Researcher: The target is a DUF4943 domain-containing protein, or possibly one domain of it: MKRFVTLCLFGLLCIFSNAQTPRSIDVPLLETDQEKENYLKQLVKNKRNLIGQPASEVYKALKADGFPIRHMSTSTVGPWSQPDGIEYMTGVICFDKTIKEIEATNIAFLVTIELGLWVNDVDFWQNLPKHNWMEYIQKRTGNDIIQDISYVKMRLH

The starting minibinder is: MAKLVDLESMDADPINPLVAAIYFLLMVGKEKGVDEDDLRDIISRMKKIIREGSEDSPEELSELLDELVELIRAA

Structure prediction before any mutation:
Amino acid sequence: MKRFVTLCLFGLLCIFSNAQTPRSIDVPLLETDQEKENYLKQLVKNKRNLIGQPASEVYKALKADGFPIRHMSTSTVGPWSQPDGIEYMTGVICFDKTIKEIEATNIAFLVTIELGLWVNDVDFWQNLPKHNWMEYIQKRTGNDIIQDISYVKMRLH
Amino acid sequence: MAKLVDLESMDADPINPLVAAIYFLLMVGKEKGVDEDDLRDIISRMKKIIREGSEDSPEELSELLDELVELIRAA
Repeated sequence: MKRFVTLCLFGLLCIFSNAQTPRSIDVPLLETDQEKENYLKQLVKNKRNLIGQPASEVYKALKADGFPIRHMSTSTVGPWSQPDGIEYMTGVICFDKTIKEIEATNIAFLVTIELGLWVNDVDFWQNLPKHNWMEYIQKRTGNDIIQDISYVKMRLH
Repeated sequence: MAKLVDLESMDADPINPLVAAIYFLLMVGKEKGVDEDDLRDIISRMKKIIREGSEDSPEELSELLDELVELIRAA
């Protein structure tokens, strides 16, 4: 009998038996906030499968599972906690919505991926290209090693 | 008093989701043309709350977050 790879299934949409299929072409987006929330709860519960992996693995998982990345920012420490007064980028934050979409719906999911970076945050933003900057961030950080994943659901009333 | 922002997170530290939300709404405020001095005041007060760190810090950050939402809505 062949051993099943009976990993606790962390993927919400993809059973690993078909992982080589080009998922990004035909995978439907998670459409409702409940679907997004359920997905992120499982992603965070199962983050041990991603910690220690390159950031490209979480970017691929989000895309393959239909979680939209429609805005990005940096995760930082300082300047209040650093003796040199510099704000350092430590990771990235992915948003499921643009600013305009959040204004219309009042709900956003913020996915924080800590990458063990220690980069001057102002310098990072100043060196981004004017176009396709989210793709640039994902490529630039894609080989950085995932230290932690968390999310926040934000609702405005 | 009804809060203007609800945050749900699996993070054990209640400070982290509050800081993330404040940073995001600061960016929204800037885009909507909130007075830059008001945004700087929010940042300065957040920094002080975090630097001093107390058991009241989550409530203080939550109040600051609501104040920031009010600034955005007034813009």

How does it sit?

Modeller: All structures and outcomes here are computed predictions, unverified by measurement. The binder's strand pairs with the target's last strand, with Leu4, Asp6 and Glu8 making backbone hydrogen bonds to target His157, Arg155 and Lys153. Binder Val5 and Leu7 cover nonpolar side chains there, while Met10 rests against a target helix. On the binder's first helix, Phe24 meets a hydrophobic patch of target Phe95, Ile102, Leu110 and Met154.

Researcher: Would you expect L7W/K47M to help it engage the target?

Modeller: No, it should hinder engagement severely. Binder Leu7 originally touches target Val152 and Met154, and binder Lys47 lies against target Pro79 and Trp80. Tryptophan may crowd the paired strands, but the variant has no reliable pose to confirm that.

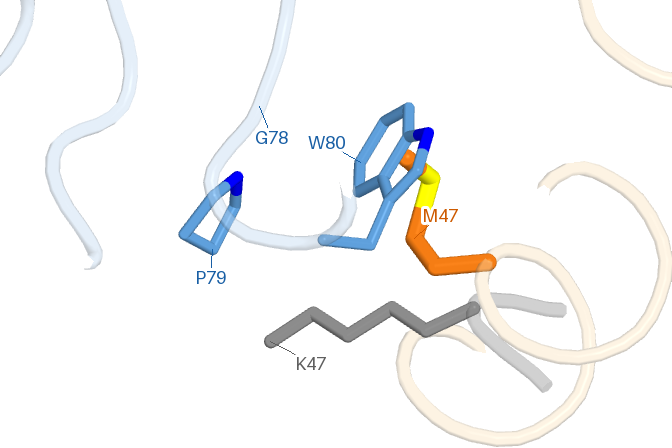
K47M overlaid on the earlier pose near target Pro79 and Trp80, with the old side chain gray, the new orange and target residues blue. In every panel, a dashed line is a polar contact in that particular model; the text counts only contacts that most of the models share.

Researcher: Weaker or stronger with Y23L/E31S?

Modeller: Weaker, by prediction. On the binder's first helix, position 23 loses its faint target contact, and Ser31 only grazes target Ile99, where the longer glutamate packs. Either loss could matter.

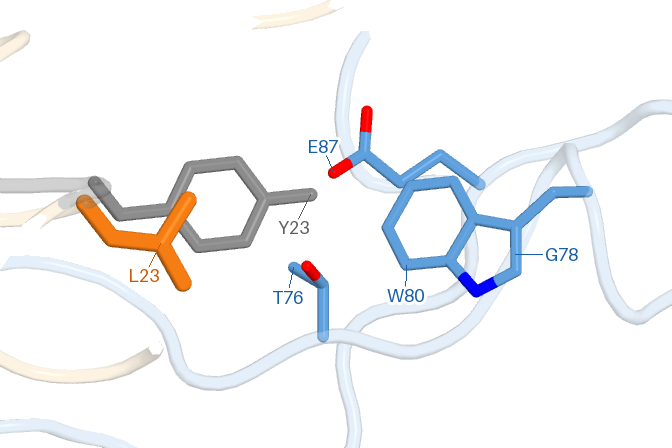
Y23L near target Thr76, Gly78 and Glu87.

Researcher: How would L7Y/E8N fare against the best design so far?

Modeller: Likely far worse, with no dependable placement predicted. Asparagine removes a binder charge near target Glu37, which seems helpful, but tyrosine brings bulk and a hydroxyl to leucine's nonpolar site.

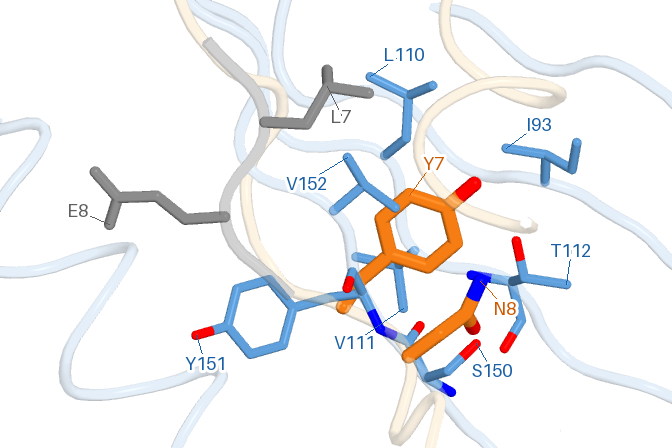
L7Y/E8N overlaid on the earlier pose, with target Leu110, Tyr151 and Val152.

Researcher: My colleague thinks L4Q/V5H binds more poorly. Is that true?

Modeller: Yes, much more poorly in the prediction, which leaves its position uncertain. Binder Leu4 bonds through its backbone, whereas Val5 nestles against target Met154 and Leu156, which may not suit polar histidine.

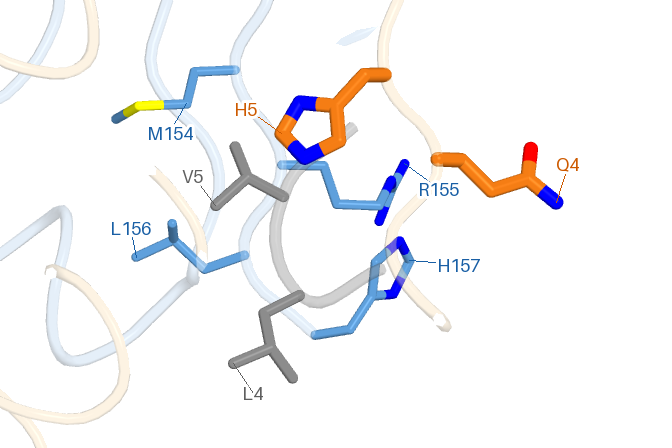
L4Q/V5H overlaid on the earlier pose beside target Met154 through His157.

Researcher: After V5M/E8Y, how well does it bind?

Modeller: Much less well, I expect. Both substitutions enlarge side chains on the binder's strand, possibly disturbing its fit along target Lys153 and Met154, though no clear pose emerges.

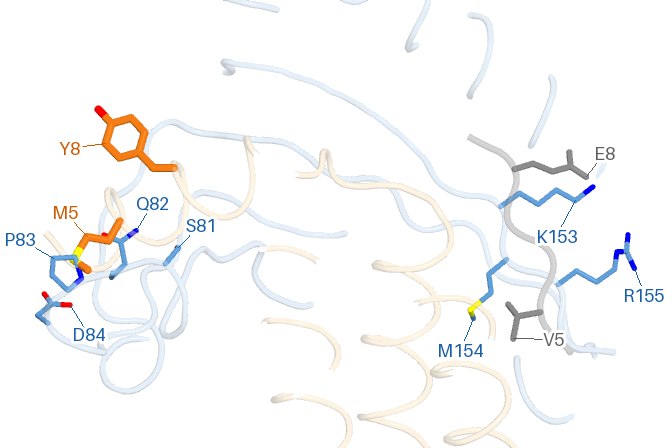
V5M/E8Y overlaid on the earlier pose, with target Lys153, Met154 and Arg155.

Researcher: Does L7I/R73W make it a better binder?

Modeller: No, a far worse one is predicted, without a trustworthy pose. Isoleucine changes the shape offered to target Val152 and Met154, and tryptophan replaces a third-helix arginine that hydrogen-bonds to the backbone of target His157.

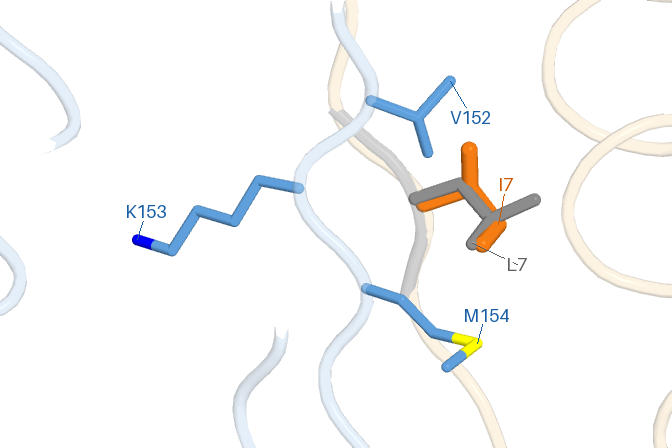
L7I with target Val152, Lys153 and Met154.

Researcher: Should E31V/V69W help engagement?

Modeller: No, I expect a large setback. Binder Glu31 leans on target Ile99, and Val69, on the binder's third helix, skims target Leu156. Tryptophan might not fit there, but the new contacts are unresolved.

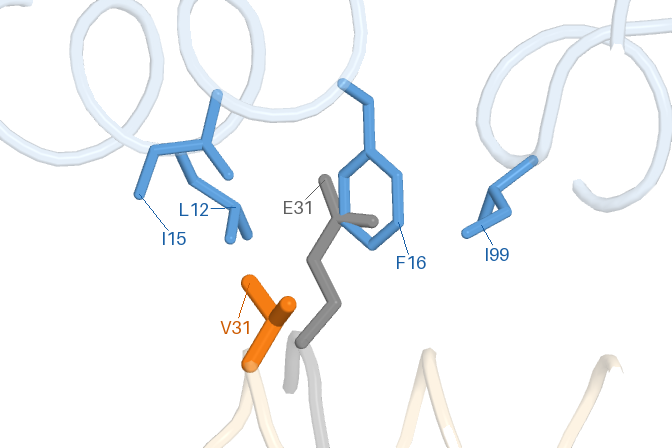
E31V with target Leu12, Ile15, Phe16 and Ile99.

Researcher: Is E8Q/F24Y weaker or stronger?

Modeller: Much weaker, as modelled. Glutamine neutralizes binder position 8, while tyrosine adds a hydroxyl that could be costly to bury near target Phe95. Without a settled pose, that remains conjecture.

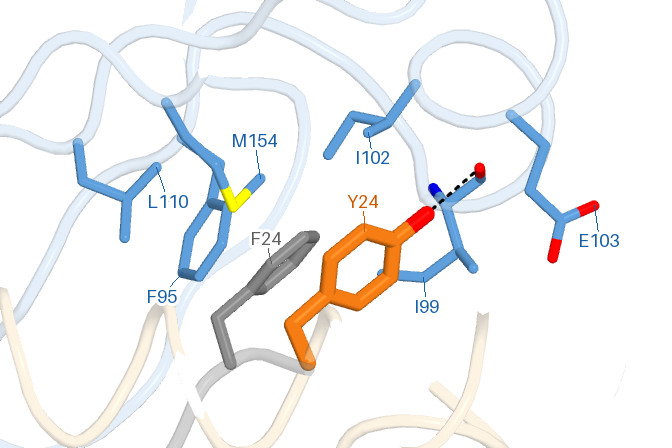
F24Y with target Phe95, Ile102, Leu110 and Met154.

Researcher: Were the binder to carry L4D/E8L, how would it fare?

Modeller: Far worse, with its placement in doubt, the prediction says. Both new residues could in principle keep the backbone bonds to target His157 and Lys153, so the old contacts offer little explanation.

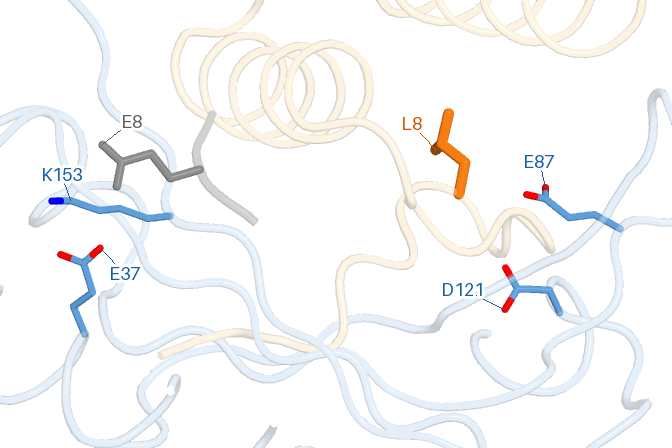
E8L overlaid on the earlier pose, with target Glu37 and Lys153.

Researcher: Is E8W/F24K a poorer binder, as my colleague suspects?

Modeller: Yes, it is predicted to be far poorer and finds no convincing pose. Lysine would put a charge into the target's hydrophobic patch, and tryptophan may crowd target Lys153.

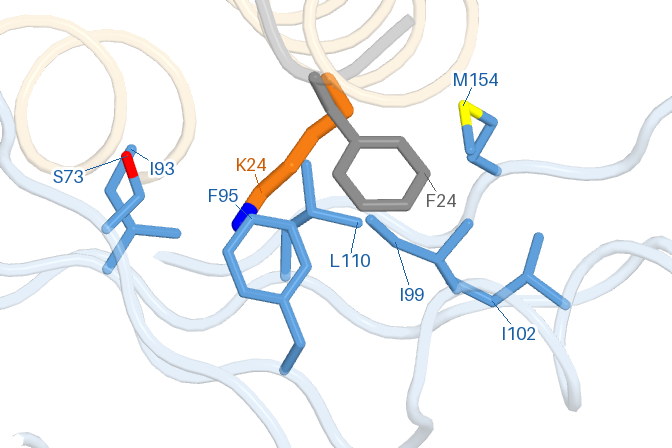
F24K overlaid on the earlier pose, with target Ile93, Phe95 and Leu110.

Researcher: How well does it bind after Y23D/I50V?

Modeller: Better than before, by prediction, so this replaces the start as the best design so far. Binder Asp23 gives up tyrosine's glancing contacts, second-helix Val50 still touches target Trp80, and binder Glu31 leaves target Ile99. These contacts don't explain the gain.

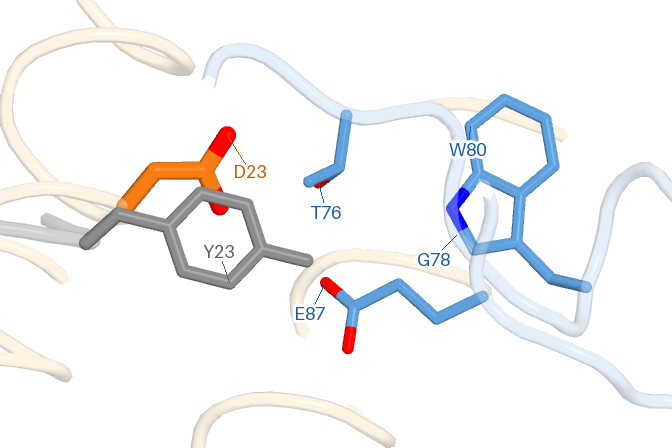
Y23D near target Thr76, Trp80 and Glu87.

Researcher: Does adding P17A/F24V make a better binder?

Modeller: Yes, a far better one in the model, and both substitutions carry forward. On the binder's first helix, Ala17 eases off target Val152, while Val24 keeps phenylalanine's hydrophobic partners. The pose shifts: binder Met10 gains a backbone bond to target Tyr151, and binder Asp11 meets target Val44 and forms a salt bridge with target Lys47. The binder loses Val5's packing against target Leu156 and Lys32's bridge to target Glu103. Smaller side chains may let the helix settle better, though neither substitution earns the credit alone.

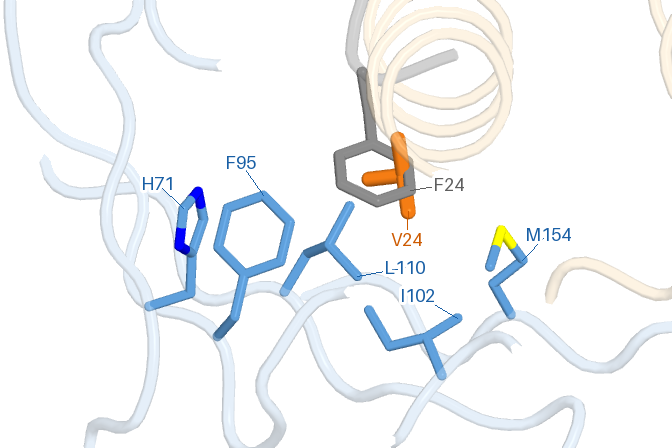
F24V with target Phe95, Ile102, Leu110 and Met154.

Researcher: Would you expect V24F/V28Y to help?

Modeller: No, I expect it to hinder engagement. Binder Phe24 trades target Leu110 for Ala108, while binder Tyr28 keeps valine's contacts with target Ile99, Ile102 and Glu103. The binder gains packing at Val5 and Ala17 but loses it at Ala21, Glu31 and Lys32, suggesting that the rings prop part of the helix away.

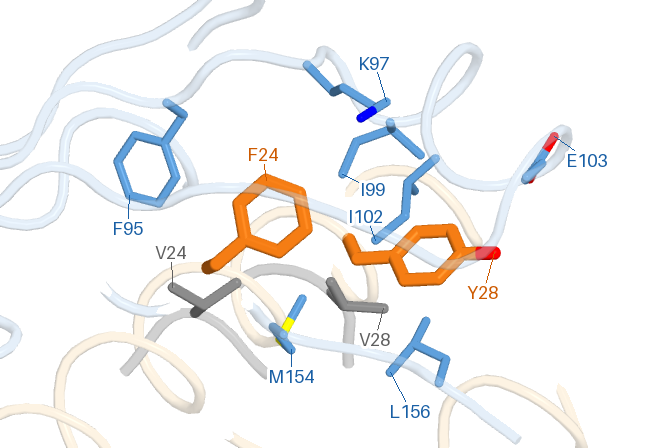
V24F/V28Y with target Phe95, Ile99, Ile102 and Glu103.

Researcher: Weaker or stronger with D11E/V19R?

Modeller: Far weaker, as computed. In the binder's loop, Glu11 keeps aspartate's contacts, and on its first helix Arg19 adds hydrogen bonds to target Thr76. However, the backbone bond to target Tyr151 disappears, and binder Val24 and Val28 leave target Ile102, perhaps outweighing the gains.

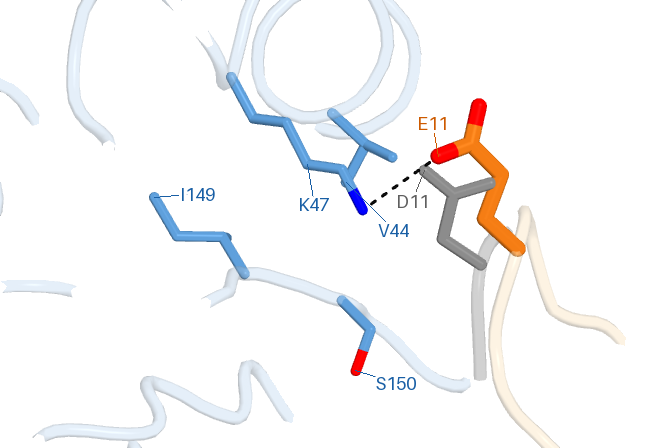
D11E with target Val44 and Lys47.

Researcher: How would E8Q/A17L compare with the best design so far?

Modeller: Likely far worse, with no firm pose predicted. Binder Ala17 only brushes target Val152, and leucine may overfill that space. Its effect cannot be separated from neutralizing binder Glu8.

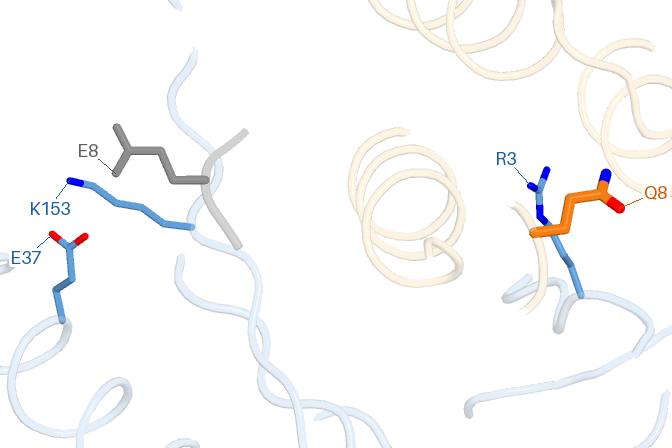
E8Q overlaid on the earlier pose, with target Glu37 and Lys153.

Researcher: My colleague expects poorer binding from V5Q/R51L. Do you?

Modeller: Yes, I expect much poorer binding, and the placement is unclear. Glutamine makes a lightly contacting strand position polar, while leucine replaces binder Arg51, whose flat, charged end may suit its neighbour, target Trp80.

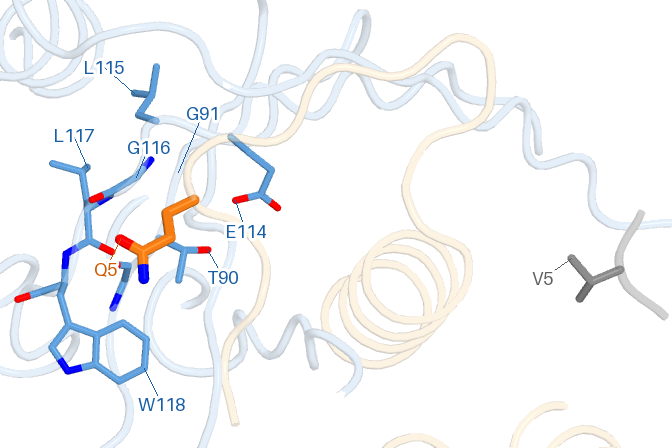
V5Q overlaid on the earlier pose, with target Met89, Leu115 and Trp118.

Researcher: After V28I/K47I, how well does it bind?

Modeller: Probably better, the prediction says, and both substitutions stay. Binder Ile28 keeps target Ile99 but leaves Ile102 and Glu103, while binder position 47 moves from target Trp80 to Gln82 and Gly85. The pose shifts, so binder Asp23 hydrogen-bonds to target Thr76 and binder Val5 regains target Leu156. That may compensate for losing the backbone bond to target Tyr151 and binder Asp11's contacts.

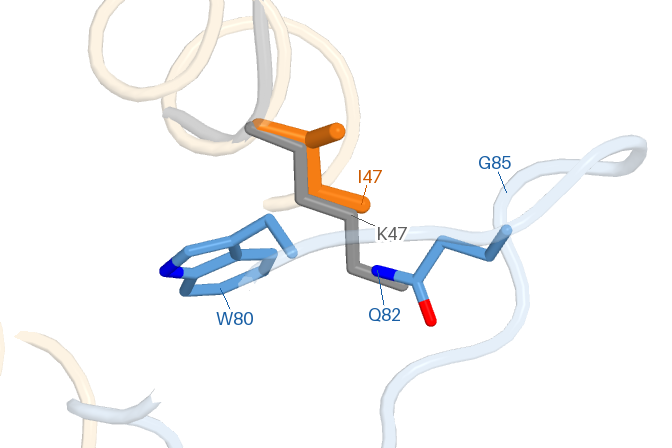
K47I near target Trp80, Gln82 and Gly85, with the old binder overlaid on the new pose.

Researcher: Which design is best overall?

Modeller: The one carrying P17A/Y23D/F24V/V28I/K47I/I50V, predicted to be far better than the start, with a confidently modelled interface: MAKLVDLESMDADPINALVAAIDVLLMIGKEKGVDEDDLRDIISRMIKIVREGSEDSPEELSELLDELVELIRAA

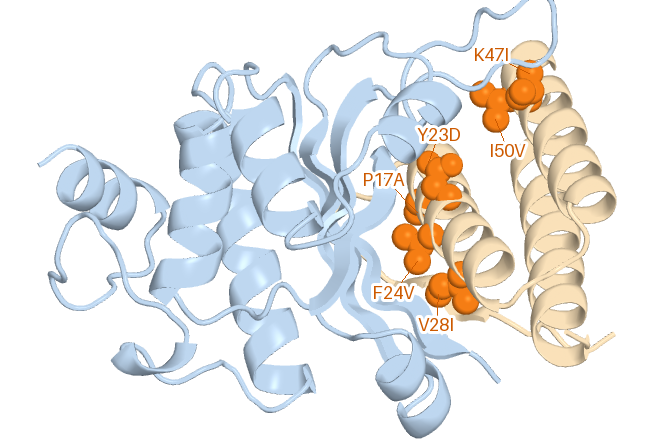
The final complex, with the target pale blue, the binder pale orange and side chains that differ from the start as orange spheres.

Researcher: What does this target want from a binder?

Modeller: The predictions favor a binder strand paired along target Lys153 to His157, with binder Val5 and Leu7 covering the nonpolar surface and Met10 reaching target Val44 and Tyr151. On the binder's first helix, they favor a small residue at 17, aspartate at 23 facing target Thr76, and compact hydrophobic residues at 24 and 28 facing target Phe95 and Ile99. On the other helices, binder Ile47 and Arg51 meet the target loop from Trp80 to Gly85, and binder Arg73 bonds to the target's end.

They disfavor bulky or polar replacements at binder positions 5 and 7, and large or charged ones at 24. Every variant replacing binder Glu8 fares far worse, despite its like charge near target Glu37. Because all substitutions come in pairs, each preference for a single position remains an inference.